# Shaping a nanobody against a DUF5783 family protein

Our target is a DUF5783 family protein from Halobacteria, or possibly one domain of it. The site is mostly helical, bordered by a short loop and strand. Nobody has measured binding here; every structure and outcome is a computed prediction.

Target: MATFDPEKFEDKYVHYFPELQRAYKNAFNRINEQYDSTLVHAIDQQVLNESEPFYEEGEFRIELPDDPYDRITGVVVEEEQFETVLEAHIEAIEAELERVFNI

Starting nanobody: EVQLVESGGGLVQAGGSLRLSCVASGIIFSLPFMAWYRQPPGNERDWVATIMLKHTKYADSVKGRFTVSRDNAKNTLYLQMNSLEPEDTATYYCWDFFSDIWGQGTLVTVSS

This is the structural model for those sequences.
């Protein structure tokens, strides 16, 4: 269990690499149990692997790459369903970051 | 069953280039946290490079010569190796943090 230091999160890939990996992995596993697995994999691989976690004003925030829906290939999904699952996945990552850092 | 399969190794002259591929097969196709390692003949496995979301990090010995990239549509991780040196001779492995799975390795031999 890591003691969270917001200043260290500014250089998170040096200080918190295992914690970031754990949070993303746990969020993926949770969302993959709740939603269509093909869509969840596509979102993880084609959108979220280009994301960036930030800690700002006491909260985690996940910055997405440009045009997330347009990045999806290999699965057929309506934009509304895509947005629903993506939002849930982002919220899961934020929740897992809080859990991993015990905050 | 989940597997990682490396390919692209071979014999190359010093100063040459190779591109290694690591293809994920099975039901797990998540590449956000992956790494390349290498094992020189008679030595331990050494870290080469890591890809972490949109960021990459390299061992000092390969900086500026090696590049990690992903093709998300193909579930493939790449290692582009330029300006190869005899000291780069090794079996190269990819590793996936999510599944804690290693590939079988692909041999790269760099001759002087």
């Amino acid at each position: 269990m890591a003691t969270f230091d917001p200043e260290k999160f500014e250089d998170k890939y040096v200080h918190y690499f295992p914690e970031l990996q754990r949070a993303y992995k746990n969020a993926f596993n949770r969302i993959n149990e709740q939603y269509d697995s093909t869509l969840v994999h596509a979102i993880d691989q084609q959108v979220l692997n280009e994301s960036e976690p930030f800690y700002e004003e006491g909260e985690f925030r996940i910055e997405l790459p440009d045009d997330p829906y347009d990045r999806i290939t290999g699965v057929v999904v309506e934009e509304e369903q895509f947005e629903t699952v993506l939002e849930a996945h982002i919220e899961a990552i934020e929740a897992e970051l809080e859990r991993v850092f015990n905050i | 069953e989940v597997q990682l399969v490396e390919s692209g190794g071979g014999l190359v002259q010093a100063g040459g280039s190779l591109r290694l591929s690591c293809v994920a097969s099975g039901i797990i196709f998540s590449l956000p946290f992956m790494a390349w390692y290498r094992q020189p003949p008679g030595n331990e496995r050494d870290w080469v490079a890591t890809i972490m979301l949109k960021h990459t990090k390299y061992a000092d010995s390969v900086k500026g010569r090696f590049t990690v990239s992903r093709d998300n549509a193909k579930n493939t991780l790449y290692l582009q190796m330029n300006s190869l040196e005899p000291e780069d001779t090794a079996t190269y492995y990819c590793w996936d943090f999510f599944s804690d799975i290693w590939g079988q390795g692909t041999l790269v031999t760099v001759s002087s």

Numbering is sequential along each chain, with no antibody scheme. Each step changes the nanobody that is best so far, which I call the template.

## I28V/M52G/F98Y

Ile28 in CDR1 grazes the target's His41, Met52 in CDR2 rests on its Tyr13 and Phe17, and Phe98 in CDR3 lies against its Tyr24, Lys25 and Phe28. Put simply, I28V/M52G/F98Y makes this binder stick far less tightly in the prediction, so the template stays. No reliable complex emerges. Glycine strips away a hydrophobic side chain, a plausible but unisolated cause.

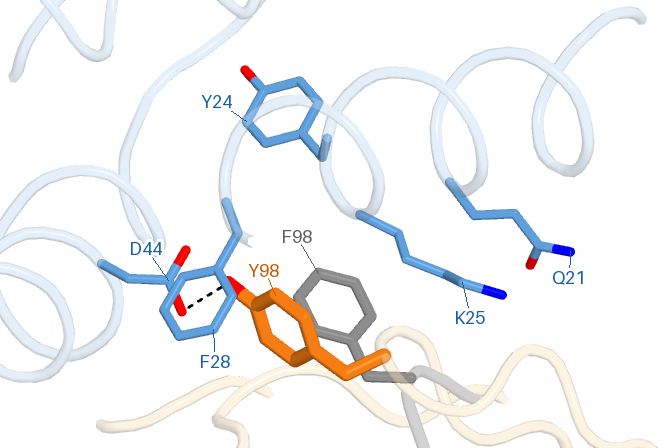
F98Y near the target's Tyr24, Lys25 and Phe28, with the old side chain gray, the new one orange and target residues blue. These views use one predicted model apiece and draw its polar contacts as dashes; the discussion ignores those that don't recur across predictions.

## P32I/H55Y

Pro32 in CDR1 touches the target's Asn49, while His55 in CDR2 meets its Tyr13 and hydrogen-bonds to its Glu52. So here's the deal with this variant: it is predicted to bind better, and becomes the template. Ile32 reaches both Asp44 and Asn49, and Tyr55 keeps only Tyr13. Added packing may outweigh the lost hydrogen bond, though neither change is tested alone.

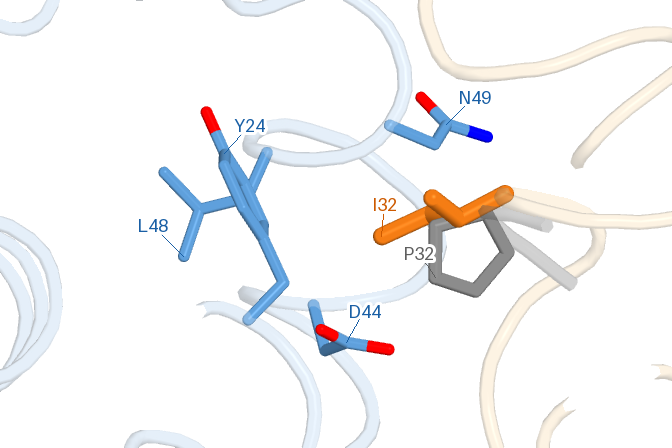
P32I with the target's Tyr24, Asp44, Leu48 and Asn49.

## L53P/F97W/F98Y

Leu53 in CDR2 sits among the target's Tyr13, Tyr24, Asn49 and Pro53. In CDR3, Phe97 touches the target's Gln21 and Phe98 its Lys25, Phe28 and Asn29. As a result of these changes, predicted affinity decreases sharply, and we keep the template. The model cannot place this variant convincingly. Proline may distort CDR2, or the larger rings may crowd CDR3.

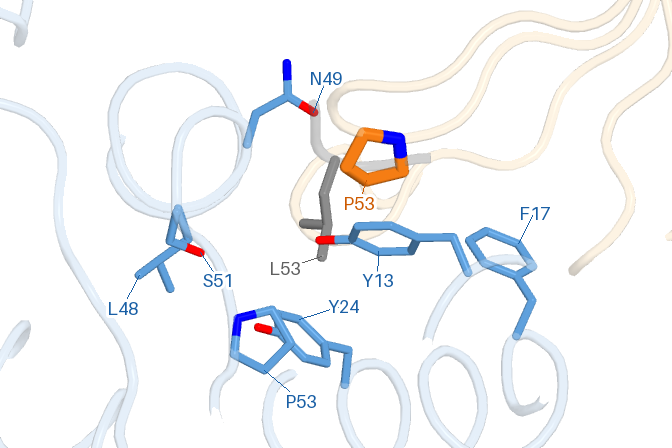
L53P with the target's Tyr13, Tyr24, Asn49 and Pro53.

## F29V/S30T/M52F

In CDR1, Phe29 leans on the target's Lys25 and Phe28, and Ser30 hydrogen-bonds to its Asp44. Met52 spans the target's Tyr13, Phe17, Leu20 and Gln21. Evaluated together, the changes give a binder predicted to be about as tight as the template, which stays. Val29 loses steady contact and Thr30 only brushes Asp44. Phe52 covers the same patch as methionine, suggesting that either hydrophobic side chain fits.

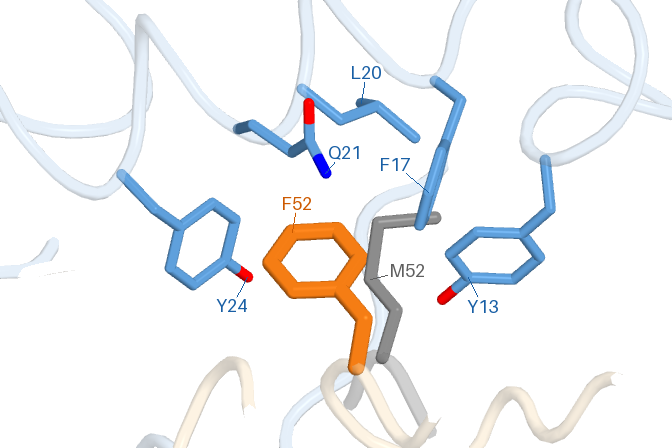
M52F with the target's Tyr13, Phe17, Leu20 and Gln21.

## I28L/T50V/K54R

Ile28 skims the target's His41; in CDR2, Thr50 touches its Phe17 and Lys54 its Glu50. Put simply, this binder is expected to stick much as before, and the template stands. Leu28 remains peripheral and Val50 loses Phe17. Arg54 hydrogen-bonds to the Glu50 backbone and forms a salt bridge with the target's Glu63, so gains and losses may cancel.

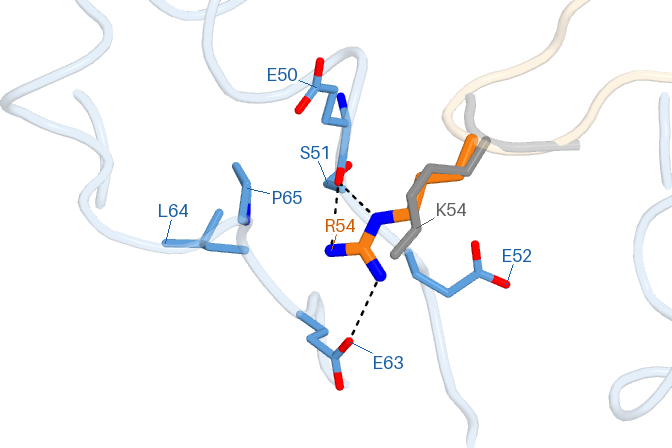
K54R with the target's Glu50, Glu52 and Glu63.

## S30T/K54R

Ser30 hydrogen-bonds to the target's Asp44, and Lys54 lies against its Glu50. Here's the deal with this pair: modelled binding is about the same, so neither is kept. Thr30 trades the hydrogen bond for packing, and Arg54 again reaches Glu63. Exposed salt bridges often add little, because water already satisfies the charges.

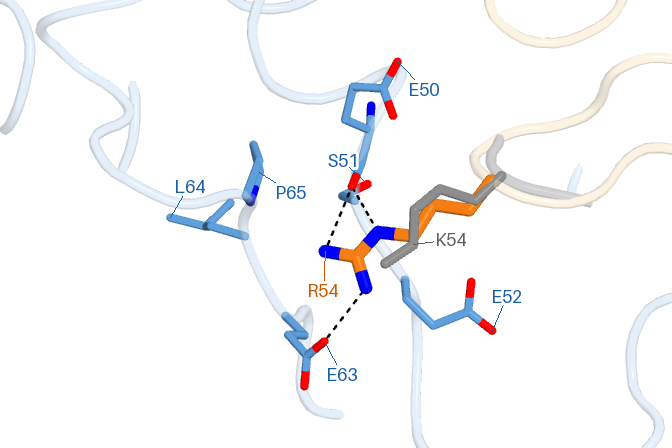
K54R beside the target's Glu50, Ser51 and Glu63.

## F29V/L31M/F33S

Within CDR1, Phe29 contacts the target's Lys25 and Phe28, Leu31 has no lasting partner, and Phe33 meets the target's Gln21 and Tyr24. As a result of these changes, predicted affinity increases greatly, giving a new template. Val29's backbone hydrogen-bonds to the target's Gln45, Met31 grazes Asp44 and Gln45, and Ser33 hydrogen-bonds to Gln21. The binder's Met52 now reaches Tyr24 as well. Shedding bulky rings may let the loops settle closer.

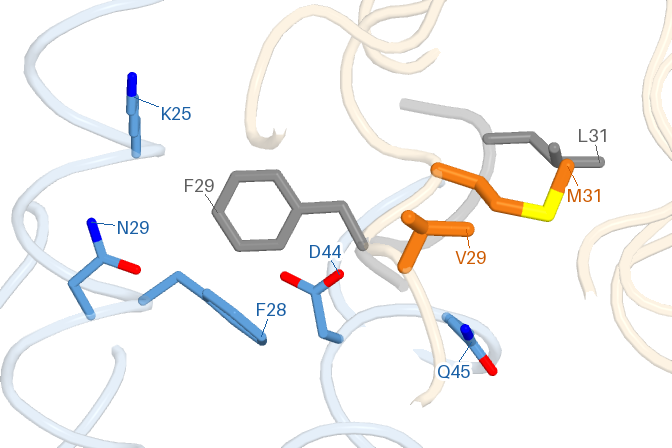
F29V and L31M with the target's Lys25, Phe28, Asp44 and Gln45.

## S30Y/K57R/F98R

Ser30 bonds to the target's Asp44, Lys57 in CDR2 brushes its Phe17, and Phe98 covers its Tyr24, Lys25 and Phe28. The resulting binder is predicted to be far looser than the template, which we retain. There is no trustworthy pose. Arg98 would bring positive charge beside Lys25, and Tyr30 may be too large.

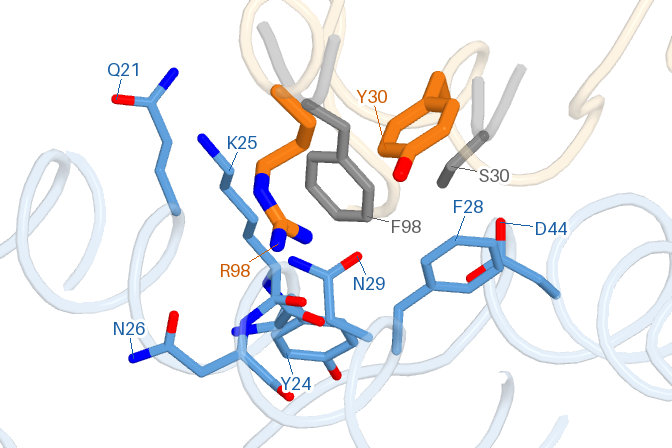
F98R and S30Y laid onto the template's pose, near the target's Tyr24, Lys25, Phe28 and Asp44.

## S30T/S99L

Ser30 has its hydrogen bond to the target's Asp44, while Ser99 in CDR3 makes no stable contact. Put simply, S30T/S99L makes the modelled binder stick less tightly, and the template stays. Thr30 preserves the bond and Leu99 finds no partner, so the contacts don't explain the drop.

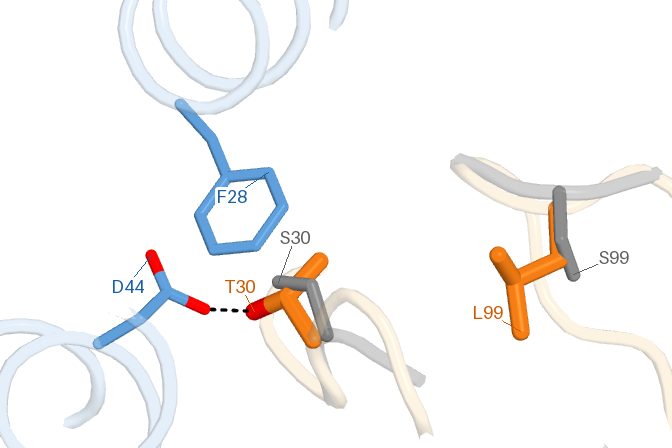
S30T and S99L with the target's Phe28 and Asp44.

## I28D/Y55S/K57G

Ile28 now packs against the target's His41 and Gln45, with a backbone hydrogen bond to His41. Tyr55 contacts the target's Tyr13 and Phe17, and Lys57 grazes Phe17. Here's the deal: this variant is predicted to bind much worse, and we discard it. No dependable complex forms, perhaps because all three changes remove nonpolar surface.

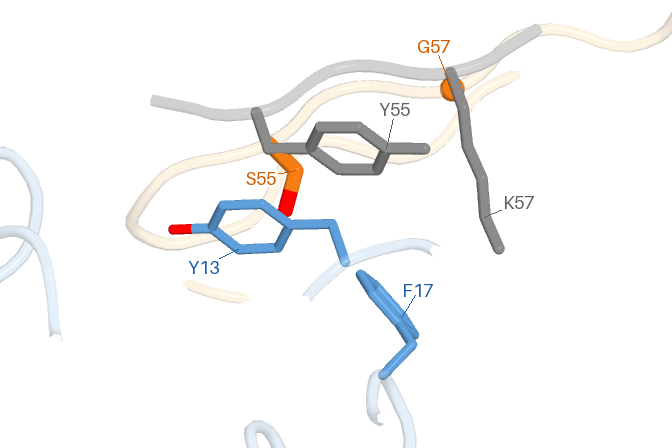
Y55S and K57G laid onto the template's pose, with the target's Tyr13 and Phe17.

## M52L/K54Y/F98G

Met52 stretches across the target's Tyr13, Phe17, Leu20, Gln21 and Tyr24. Lys54 meets the target's Glu50, and Phe98 its Tyr24, Lys25 and Phe28. As a result of these changes, computed affinity falls steeply, leaving the template in place. The pose is uncertain. Losing the Phe98 ring is a likely contributor, though the CDR2 changes could matter too.

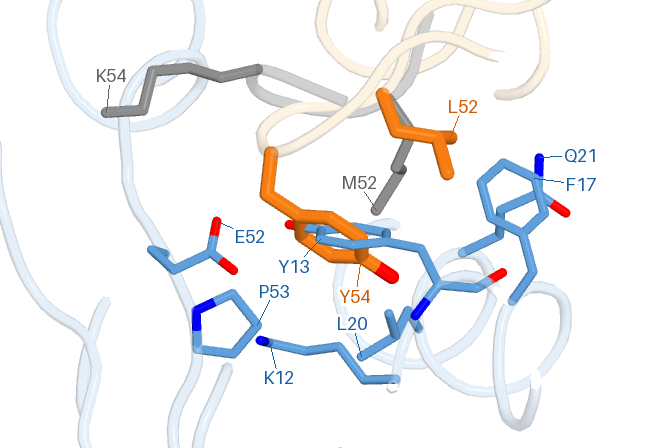
M52L and K54Y laid onto the template's pose, near the target's Tyr13, Phe17 and Glu52.

## I32L/S33M/Y55Q

Ile32 nestles among the target's Tyr24, Asp44, Leu48 and Asn49. Ser33 bonds to the target's Gln21, and Tyr55 touches its Tyr13 and Phe17. This combination is predicted to be a much looser binder than the template, so we drop it. With no credible pose, I can only suggest that Met33 restores unwelcome bulk, or that Gln55 packs less well than a ring.

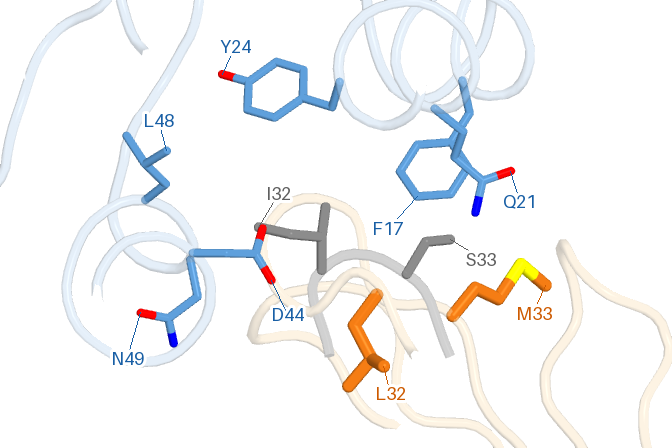
I32L and S33M with the target's Gln21, Tyr24, Leu48 and Asn49.

## S30I/S33G/Y55Q

Ser30 and Ser33 hydrogen-bond to the target's Asp44 and Gln21 respectively, and Tyr55 rests on its Tyr13 and Phe17. Put simply, this binder is expected to stick far less tightly, and the template holds. Ile30 bonds to Asp44 through its backbone and touches Gln45 and Asn49. Gly33 loses Gln21, Gln55 keeps only Tyr13, and the binder's Ile32 leaves Asp44 and Leu48. CDR1 seems to have shifted unfavorably.

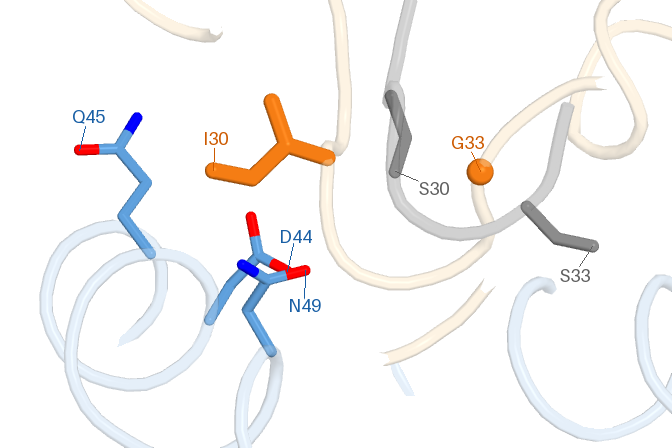
S30I and S33G, with the old binder laid onto the new pose, near the target's Asp44, Gln45 and Asn49.

## S30T/K54R/T56P

Ser30 bonds to the target's Asp44, Lys54 touches its Glu50, and Thr56 in CDR2 has no steady partner. So here's the deal with this variant: it is predicted to bind better, and becomes the template. Thr30 packs against the target's Phe28 and Asp44, and Arg54 forms a salt bridge with Glu50. Pro56 makes no lasting contact but may stiffen CDR2. S30T/K54R was neutral earlier, though on a different template, so proline cannot take sole credit.

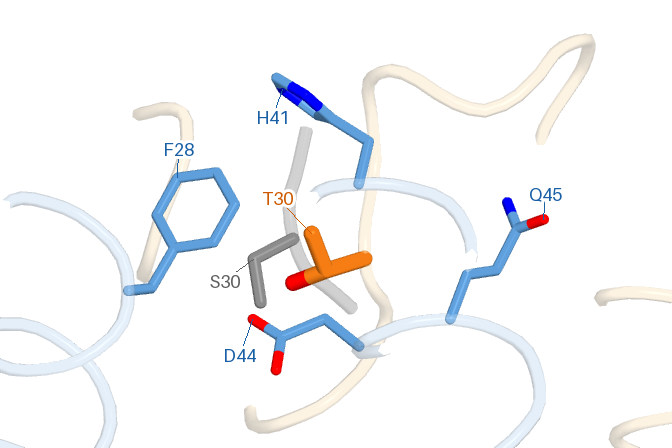
S30T with the target's Phe28, His41, Asp44 and Gln45.

## L53F/R54S

Leu53 contacts the target's Tyr24 and Asn49, and Arg54 pairs with its Glu50. As a result of L53F/R54S, predicted affinity decreases, so the template stays. Phe53 adds the target's Tyr13, but the binder's Met52 loses it, and Ser54 has no stable partner. The lost salt bridge or competition for Tyr13 may be responsible.

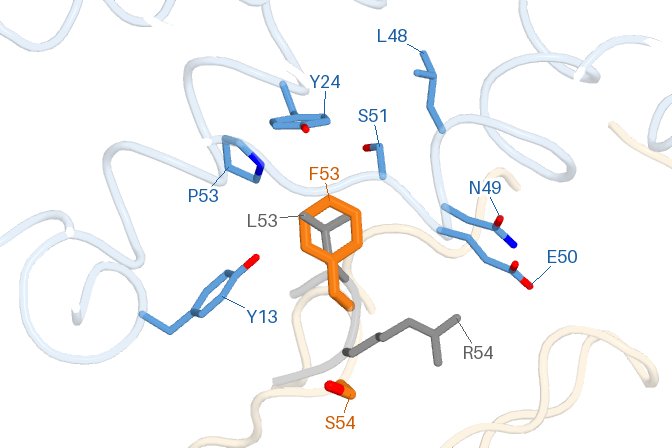
L53F and R54S with the target's Tyr13, Tyr24, Asn49 and Glu50.

## T30N/F97W

Thr30 lies against the target's Phe28 and Asp44, and Phe97 against its Gln21 and Lys25. The resulting binder is modelled as far looser than the template, which we keep. Asn30 hydrogen-bonds to Asp44 but gives up Phe28, while Trp97 keeps the same partners. The binder's Ile32 loses Leu48 and its Phe98 loses Tyr24, suggesting disturbed packing nearby.

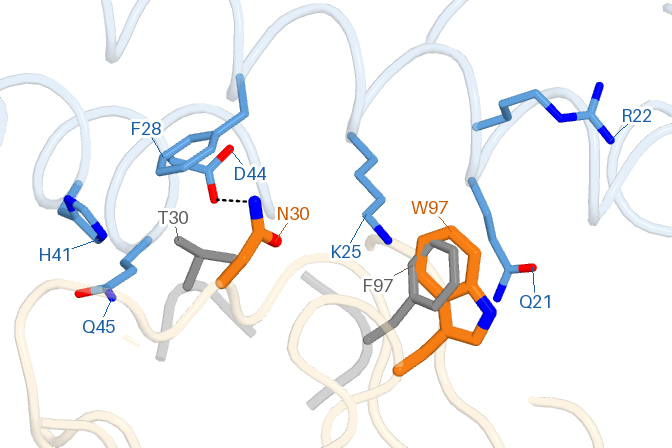
T30N and F97W with the target's Gln21, Lys25, Phe28 and Asp44.

## I27L/L53I/F97L

Ile27 in CDR1 touches the target's Thr38 and His41, Leu53 its Tyr24 and Asn49, and Phe97 its Gln21 and Lys25. Put simply, these changes make the predicted grip much weaker, and the template stays. No convincing complex appears. All three positions remain hydrophobic, so shape probably matters too.

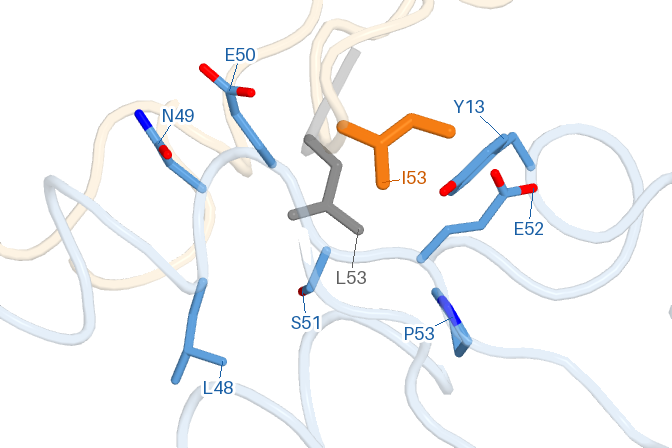
L53I with the target's Tyr13, Leu48, Asn49 and Pro53.

## The resulting design

The best design carries F29V/S30T/L31M/P32I/F33S/K54R/H55Y/T56P. It is predicted to bind far better than the starting nanobody, with a confidently modelled interface.

Final nanobody: EVQLVESGGGLVQAGGSLRLSCVASGIIVTMISMAWYRQPPGNERDWVATIMLRYPKYADSVKGRFTVSRDNAKNTLYLQMNSLEPEDTATYYCWDFFSDIWGQGTLVTVSS

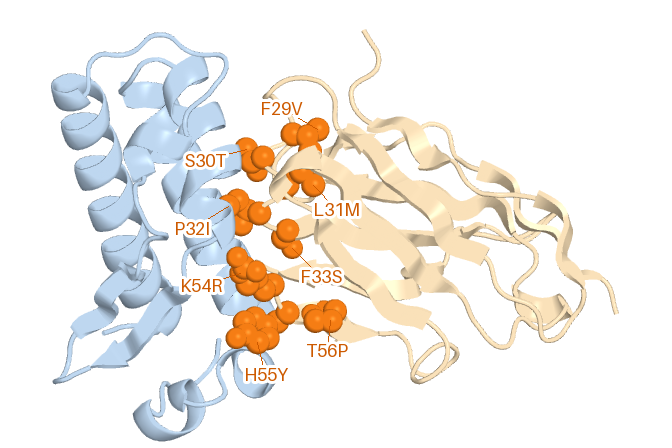
The final complex, with the target pale blue, the binder pale orange and side chains that differ from the start as orange spheres.

## What this target wants

The predictions favor hydrophobic coverage from all three loops. The binder needs a large nonpolar residue at 52, methionine or perhaps phenylalanine, over the target's Tyr13, Phe17, Leu20, Gln21 and Tyr24, with Leu53 and Tyr55 alongside. Ile32 fits by the target's Tyr24 and Leu48, while Phe97 and Phe98 cover its surface from Gln21 to Phe28.

Around that core, the models favor small residues in CDR1: valine at 29, serine or threonine at 30, and serine at 33 for the target's Gln21. A positive side chain at 54 suits the target's Glu50, with proline at 56 nearby. The framework's Arg70 and Asn72 hydrogen-bond to the target's Asn49.

The predictions argue against replacing Phe97 or Phe98, removing the ring at 55, putting glycine at 52 or adding bulk at 30 and 33. Every change here traveled with others, so these are patterns across combinations rather than isolated effects.